Sequence changes in a nanobody designed against the KCTD19 BTB domain

The target is the BTB domain of human BTB/POZ domain-containing protein KCTD19.

Target sequence: IKVYVGSHWYATTLQTLLKYPELLSNPQRVYWITYGQTLLIHGDGQMFRHILNFLRLGKLFLPSEFKEWPLFCQEVEEYHIPSLSEAL

Starting nanobody, numbered sequentially along the chain: EVQLLESGGGEVQPGGSLRLSCAASGFTSSFNIYSWYRQAPGKQREWVSTIDPDGSTDYAESVKGRFTISRDNAKNTLYLQMSSLRAEDTAVYYCAKLGLILESPIIGRLKLYWGQGTLVTVKP

The predicted pose of the binder on its target:
């Protein structure tokens, strides 16, 4: 499926997203577009790449000099994924 | 009305086997993806296994080679065959199905439908 977040496109699978199902159940941020099998997510598209990597790997890997830490933490809290919040 | 009903839980000794069942009813045509999750006491719920519409399966590393997910489309029933059970497998097991709720012809929301859970206890 395709995921569209803040003007960024990502490709992933429903199997990956189902490992952390709280993302799919977020009524405030997440919509399904029936045409094109697209998940529309309201959020910072650049920050989402780190979140998607967590969903794939089960671990959070950030650059060693990650300058946007406060913004990233704010984004993470809005997704309401307990395992992701614990990984911070 | 959408319903998922788990059964087959119980007590078993280490190394034993159980087969869990999940009867699904009330679903309209949508995603045909089923998953098992489990929640041990005092821990967060964790993903166990998923089966796709084409029959492709995936498993958490902790259960690979011991658990098998399957389904019977004629009976609308999901199964989890558990073998070589360990004490750490003790948990309440939930089945779940991915659904779609349409708000318009074009836009909808994904929703996971959950069963009530069935307890599996592996005695030390």
């Amino acid at each position: 499926i395709k995921v569209y977040v803040g003007s960024h496109w990502y490709a992933t699978t429903l199997q990956t997203l189902l490992k952390y199902p709280e993302l799919l159940s977020n009524p405030q941020r997440v919509y399904w577009i029936t045409y094109g099998q697209t998940l529309l997510i309201h959020g910072d598209g650049q920050m989402f790449r780190h979140i998607l990597n967590f969903l794939r790997l089960g671990k959070l890997f950030l650059p060693s000099e990650f300058k946007e830490w406060p913004l990233f933490c704010q984004e993470v809290e809005e997704y309401h994924i307990p395992s992701l919040s614990e990984a911070l | 009305e959408v319903q998922l009903l788990e059964s087959g839980g119980g007590e078993v000794q280490p190394g034993g086997s159980l087969r869990l069942s999940c009867a699904a009813s009330g679903f309209t045509s949508s995603f045909n993806i089923y998953s098992w999750y489990r929640q041990a006491p005092g821990k967060q719920r964790e993903w166990v296994s998923t089966i796709d519409p084409d029959g492709s399966t995936d498993y958490a590393e902790s259960v690979k080679g011991r658990f098998t997910i399957s389904r019977d489309n004629a009976k609308n029933t999901l199964y989890l065959q558990m073998s070589s059970l360990r004490a750490e497998d003790t948990a309440v097991y939930y089945c779940a199905k991915l659904g779609l709720i349409l708000e318009s012809p074009i836009i909808g929301r994904l929703k996971l439908y959950w069963g009530q859970g069935t307890l599996v206890t592996v005695k030390p």

All structures and effects on binding described here come from computational prediction, and are best read as plausible estimates, not measurements.

The first candidate has phenylalanine in place of Ser35 in CDR1 and isoleucine in place of Leu100 in CDR3. Ser35 only grazes target Leu18, while Leu100 rests against target Trp32. Binding is predicted to be essentially unchanged, so the starting design remains the parent sequence, on which candidates are built until one improves on it. Phe35 meets target Leu18 and Ile100 keeps the tryptophan contact, but binder Arg109 loses hydrogen bonds to target Pro27 and Tyr31. The gains and losses may cancel.

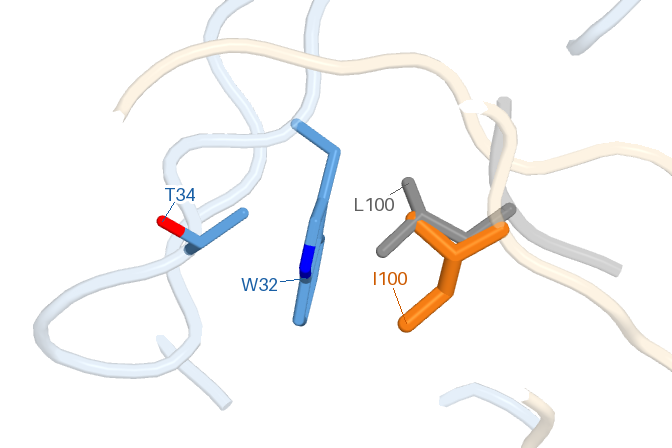
Isoleucine in place of Leu100 beside target Trp32 and Thr34, with the old side chain in gray, the new one in orange and target residues in blue. The close-ups each come from a single predicted structure, whose polar contacts are dashed; the description keeps to bonds found in a majority of the models.

The second candidate puts methionine in place of Leu110, a CDR3 residue touching target Trp32 and Leu39. It is expected to bind about as well as the parent sequence and is set aside. Methionine keeps these neighbors and also reaches target Leu24, suggesting that a flexible hydrophobic chain fits here without offering much over leucine.

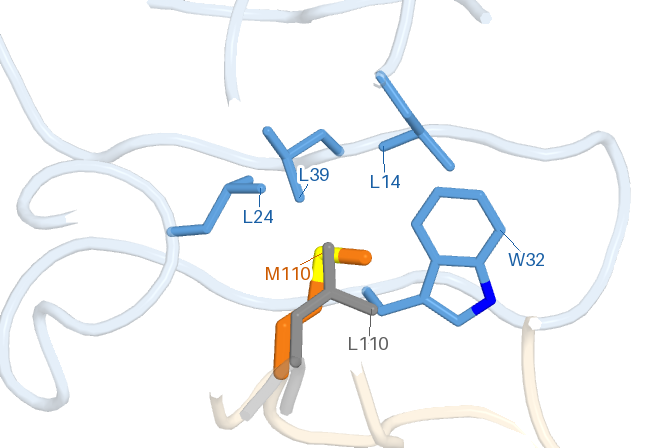
Methionine in place of Leu110, with target Leu14, Leu24, Trp32 and Leu39.

Next come tyrosine in place of Ser35, which lies at the edge of target Leu18, and isoleucine in place of CDR3 Leu98, which contacts target Leu14. The pair has little predicted effect and is not kept. Tyr35 hydrogen bonds to the backbone of target Leu18 and lies against target Pro21, while framework Tyr37 of the binder loses those same interactions. One tyrosine appears simply to take over from another.

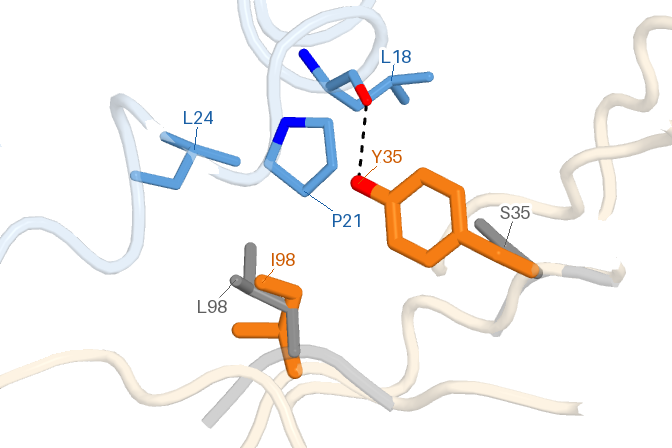
Tyrosine in place of Ser35 and isoleucine in place of Leu98, with the old binder overlaid on the new pose near target Leu18, Pro21 and Leu24.

The fourth candidate has leucine in place of Ile107, which sits in CDR3 against target Tyr31. Predicted binding stays level, and the parent sequence is retained. Leucine touches the same ring, so the exact branching of this side chain seems unimportant.

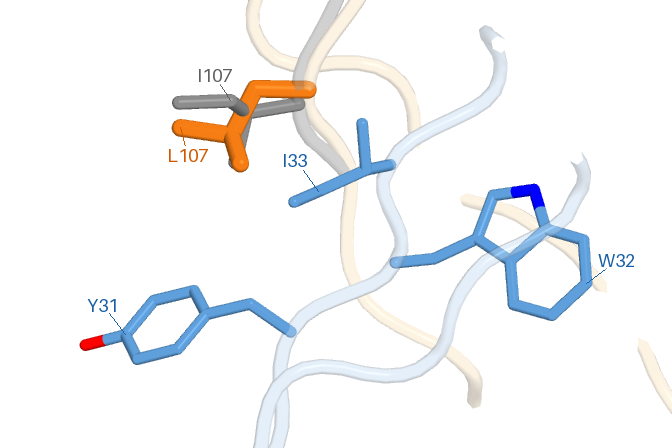
Leucine in place of Ile107, with target Tyr31, Trp32 and Ile33.

The fifth repeats leucine in place of Ile107 and adds aspartate in place of Ile106, whose backbone hydrogen bonds to target Thr34. It is expected to be an equivalent binder and is not adopted. Leu107 still meets target Tyr31, and Asp106 preserves the main-chain pairing with target Thr34 while losing another hydrogen bond to that residue. An interaction made through the backbone may explain why even a charged side chain is tolerated.

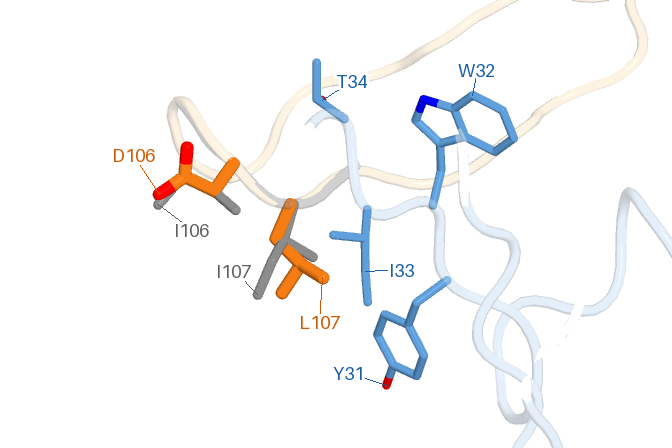
Aspartate in place of Ile106 and leucine in place of Ile107, alongside target Tyr31 to Thr34.

The sixth candidate combines histidine in place of Ser56, a CDR2 residue that brushes target Gln15, with tryptophan in place of Ile106, the partner of target Thr34. No appreciable shift in binding is predicted, and neither change is kept. His56 remains peripheral, Trp106 maintains the backbone bonds, and binder Asp52 loses its hydrogen bond to target Gln15. That bond may contribute little.

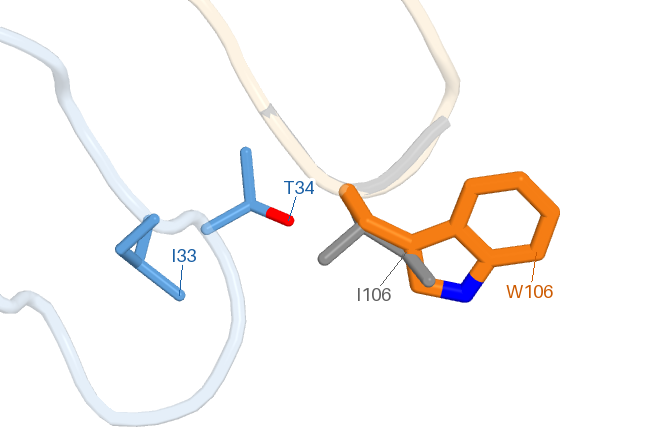
Tryptophan in place of Ile106, with target Ile33 and Thr34.

The seventh has aspartate in place of Leu98 and proline in place of Gly108, both in CDR3. Leu98 touches target Leu14, and Gly108 pairs with the backbone of target Trp32. This candidate is predicted to bind far more weakly and is discarded. The complex can no longer be modelled reliably, so an explanation must rest on general chemistry. Proline lacks an amide hydrogen and could disrupt pairing with the target strand, while aspartate would bring a charge into a hydrophobic patch. Either change, or both, could be responsible.

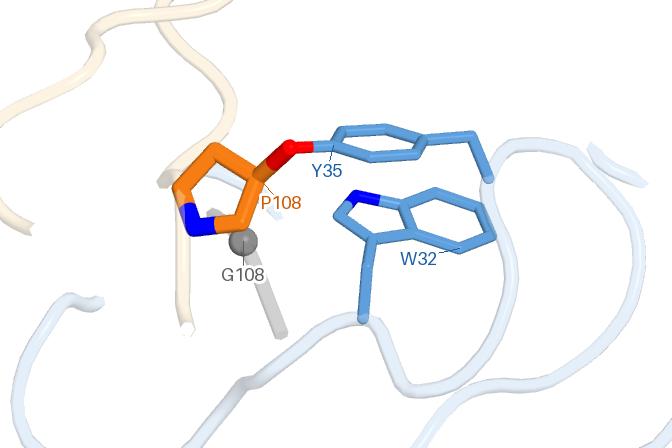
Proline in place of Gly108, with target Trp32 and Tyr35.

The eighth candidate carries valine in place of Ile33 and lysine in place of Arg109. Ile33, in CDR1, contacts target Leu14 and Leu18, while Arg109, in CDR3, hydrogen bonds to target Tyr31 and the backbone of target Pro27 and Val30. Predicted binding is about the same, and the parent sequence stands. The shorter valine scarcely reaches the leucines, and lysine retains only its contact with target Tyr31, without the hydrogen bonds. New contacts elsewhere, from binder Thr50 and Ser56 to target Gln15 and from binder Leu98 to target Leu24, may compensate.

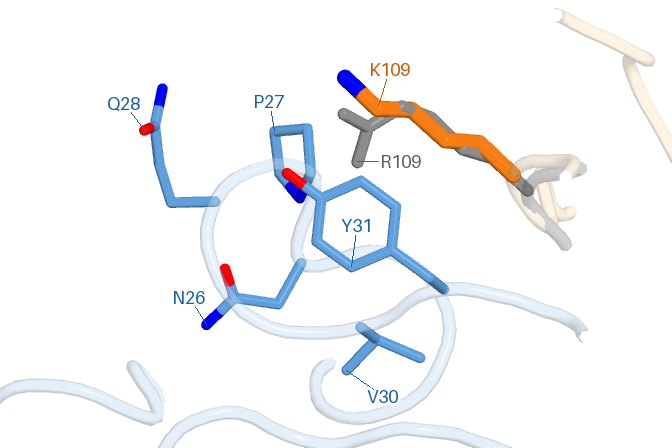
Lysine in place of Arg109, with target Asn26, Pro27, Gln28, Val30 and Tyr31.

The ninth has methionine in place of Phe31, which lies in CDR1 against target Leu14 and Trp32, and valine in place of Ile106, opposite target Thr34. It is expected to be neither a stronger nor a weaker binder and is set aside. Met31 keeps only the tryptophan contact, and Val106 keeps the backbone bonds. The contact between binder position 31 and target Leu14 therefore looks dispensable.

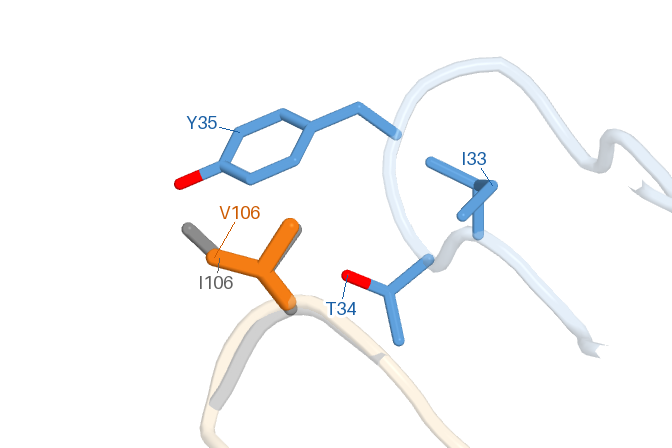
Valine in place of Ile106, with target Ile33, Thr34 and Tyr35.

The tenth candidate puts phenylalanine in place of binder Ile33, next to target Leu14 and Leu18, and leucine in place of Ile106, bonded to target Thr34. The changes are predicted to be neutral and are not carried forward. Phe33 adds a contact with target Gln15, and Leu106 leaves the backbone bonds intact. Extra bulk at binder position 33 seems to be accommodated without clear benefit.

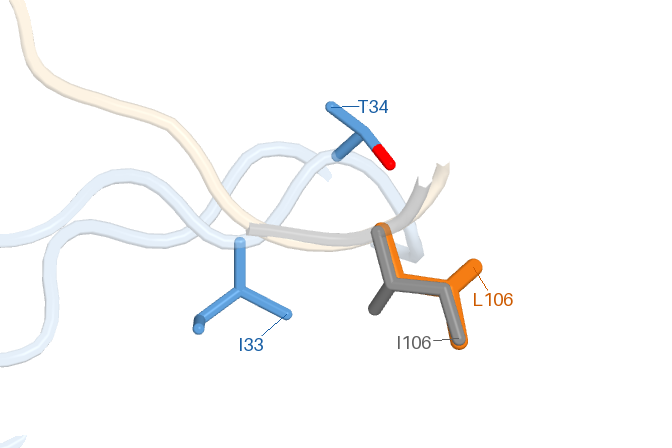
Leucine in place of Ile106, with target Ile33 and Thr34.

The eleventh has lysine in place of Gly108, the backbone partner of target Trp32, and isoleucine in place of CDR3 Leu112, which touches target Leu18 and Pro21. Binding is predicted to be comparable, leaving the parent sequence in place. Lys108 preserves the pairing and adds a hydrogen bond to target Thr34, whereas Ile112 keeps only the proline contact. The pairing evidently does not require glycine.

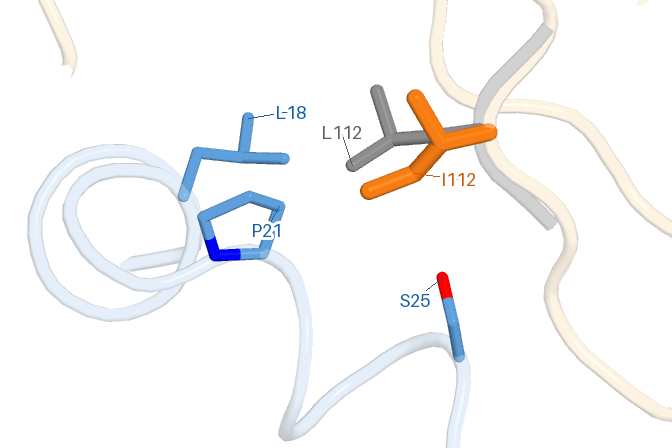
Isoleucine in place of Leu112, with target Leu18, Pro21 and Ser25.

The twelfth candidate has tyrosine in place of Thr50, a CDR2 residue in marginal contact with target Gln15 and Leu18. This change is predicted to strengthen binding, and the candidate becomes the parent sequence. Tyr50 lies against target Leu14 and Leu18, probably covering a hydrophobic helix surface that threonine is too short to fill. Binder Trp47 and Leu98 gain contacts with target Gln15 and Leu24, respectively. Meanwhile, binder Phe31 leaves target Leu14, and framework Gln44 lets go of target Pro82 and Glu86, losses that appear to be outweighed.

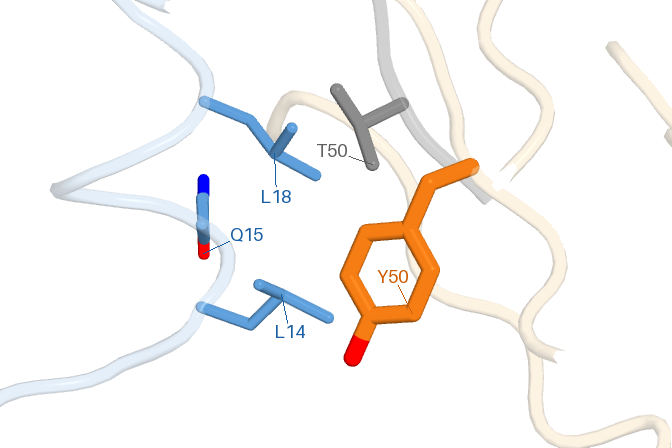
Tyrosine in place of Thr50, with target Leu14, Gln15 and Leu18.

On this background, the thirteenth candidate puts tyrosine in place of Gly108, paired with target Trp32, and glutamate in place of CDR3 Lys111, which just reaches target Ser25. It is expected to be a weaker binder and is dropped. Tyr108 keeps the pairing and leans on target Thr34, but binder Ile106 loses a hydrogen bond to that threonine, and Glu111 makes no consistent contact. The ring may crowd the neighboring strand interactions, or the charge reversal may be unfavorable. The two effects cannot be separated.

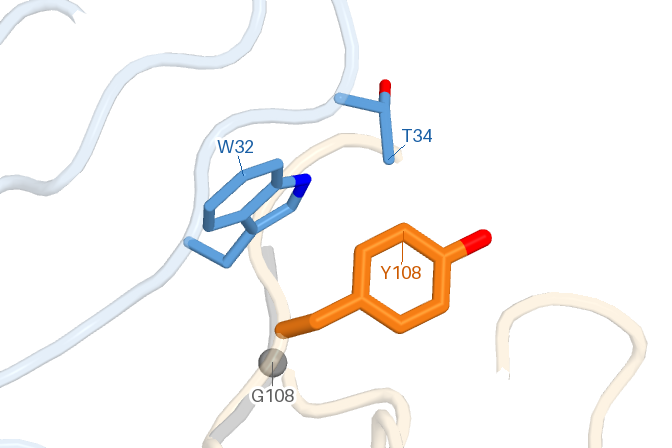
Tyrosine in place of Gly108, with target Trp32 and Thr34.

The fourteenth has serine in place of Leu100, which rests against target Trp32. The change is predicted to impair binding, so leucine stays. Serine hardly reaches the tryptophan. Since isoleucine was tolerated in the first candidate, the likely requirement is a hydrophobic side chain large enough to cover part of the indole ring.

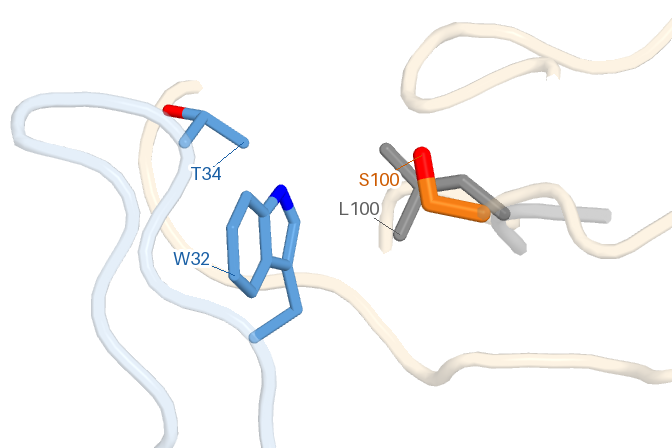
Serine in place of Leu100, with target Trp32 and Thr34.

The fifteenth candidate combines asparagine in place of Ile106, bonded to target Thr34, with phenylalanine in place of Leu110, which in the current parent sequence touches target Leu24 and Trp32. It is predicted to bind more tightly and becomes the parent sequence, retaining Tyr50. Asn106 keeps the backbone bonds and adds a contact with target Tyr35. Phe110 has the same partners as leucine, although its broad ring may fill the space beside them better. This candidate alone cannot assign the gain to either change.

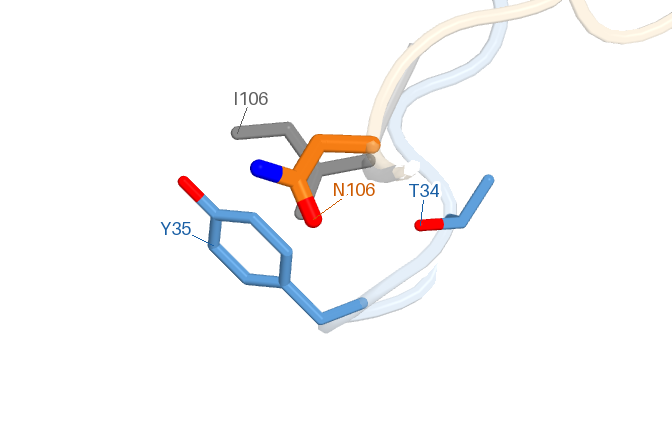
Asparagine in place of Ile106, with target Thr34 and Tyr35.

The sixteenth has tyrosine in place of Asn106, which meets target Thr34 and Tyr35, and leucine in place of Phe110, which meets target Leu24 and Trp32. Together the changes are predicted to weaken binding, and they are not kept. Both new residues retain the partners of the old ones. Elsewhere, binder Ile33 loses touch with target Leu18, and binder Arg109 gains a hydrogen bond to target Tyr31. These contacts do not clearly explain the decline.

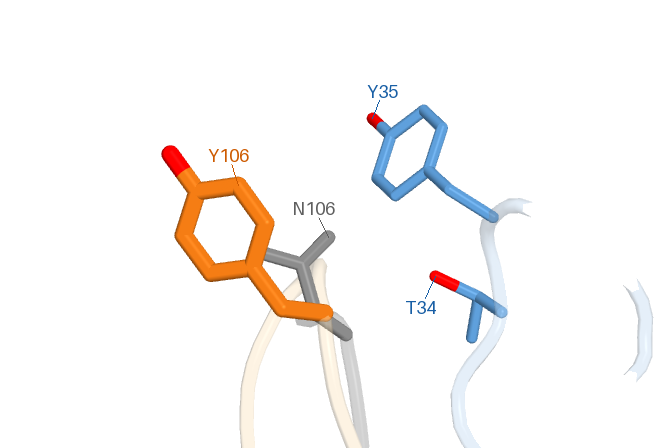
Tyrosine in place of Asn106, with target Thr34 and Tyr35.

The seventeenth candidate has only tyrosine in place of Asn106, beside target Thr34 and Tyr35, and leaves Phe110 intact. Predicted binding is about equal to that of the parent sequence, which is retained. Tyr106 reproduces the contacts of asparagine. Because this candidate differs from the previous one only at position 110, the comparison points to the loss of phenylalanine as the cause of that decline. It also suggests that Phe110 supplies much of the gain in the fifteenth candidate.

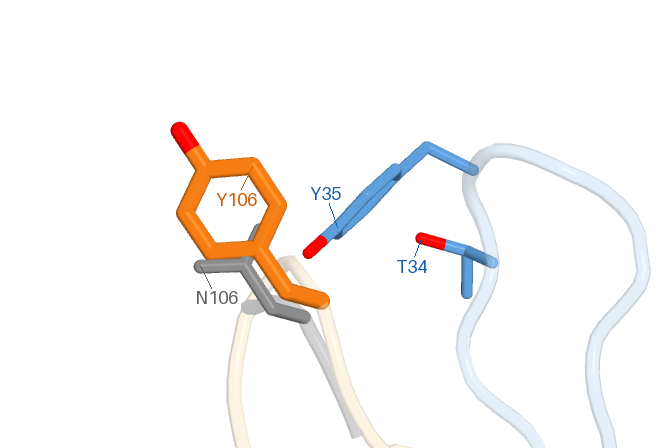
Tyrosine in place of Asn106, shown beside target Thr34 and Tyr35.

The best design overall is the fifteenth candidate, which differs from the start by Tyr50, Asn106 and Phe110. It is expected to be a much stronger binder than the starting nanobody, and its interface is modelled with moderate confidence.

Final sequence: EVQLLESGGGEVQPGGSLRLSCAASGFTSSFNIYSWYRQAPGKQREWVSYIDPDGSTDYAESVKGRFTISRDNAKNTLYLQMSSLRAEDTAVYYCAKLGLILESPNIGRFKLYWGQGTLVTVKP

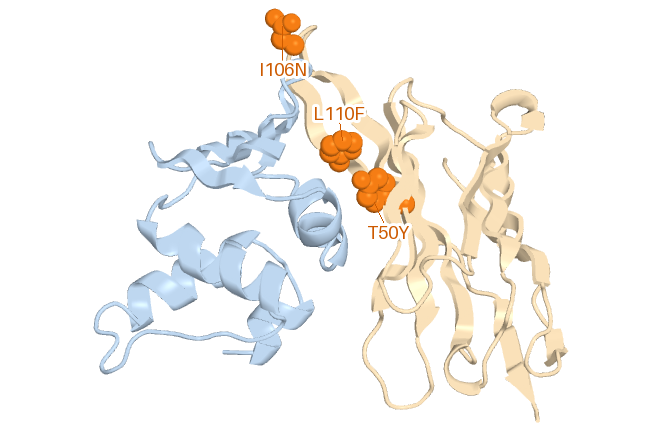
The whole final complex, with the target in pale blue, the binder in pale orange and the changed side chains Tyr50, Asn106 and Phe110 as orange spheres.

The predictions favor a binder that covers the target's hydrophobic surfaces while pairing CDR3 with its strand. The clearest preferences are for aromatic side chains: tyrosine at binder position 50 against target Leu14 and Leu18, and phenylalanine at position 110 against target Leu24 and Trp32. Position 100 favors a sizeable hydrophobic residue, such as leucine or isoleucine, on that same tryptophan. Binder Tyr37, Leu112 and Trp114 surround target Pro21, and framework Arg45 forms a salt bridge with target Glu22 in the final model, although their individual contributions are untested.

Binder positions 106 and 108 hold target Thr34 and Trp32 through the backbone, and position 106 accepts side chains of widely varying size and polarity. Exchanges among similar aliphatic residues bring little predicted benefit. The predictions argue against a small polar residue at position 100. They also suggest avoiding proline or tyrosine at 108, aspartate at 98 and glutamate at 111, with less certainty because each of these appears only alongside another change.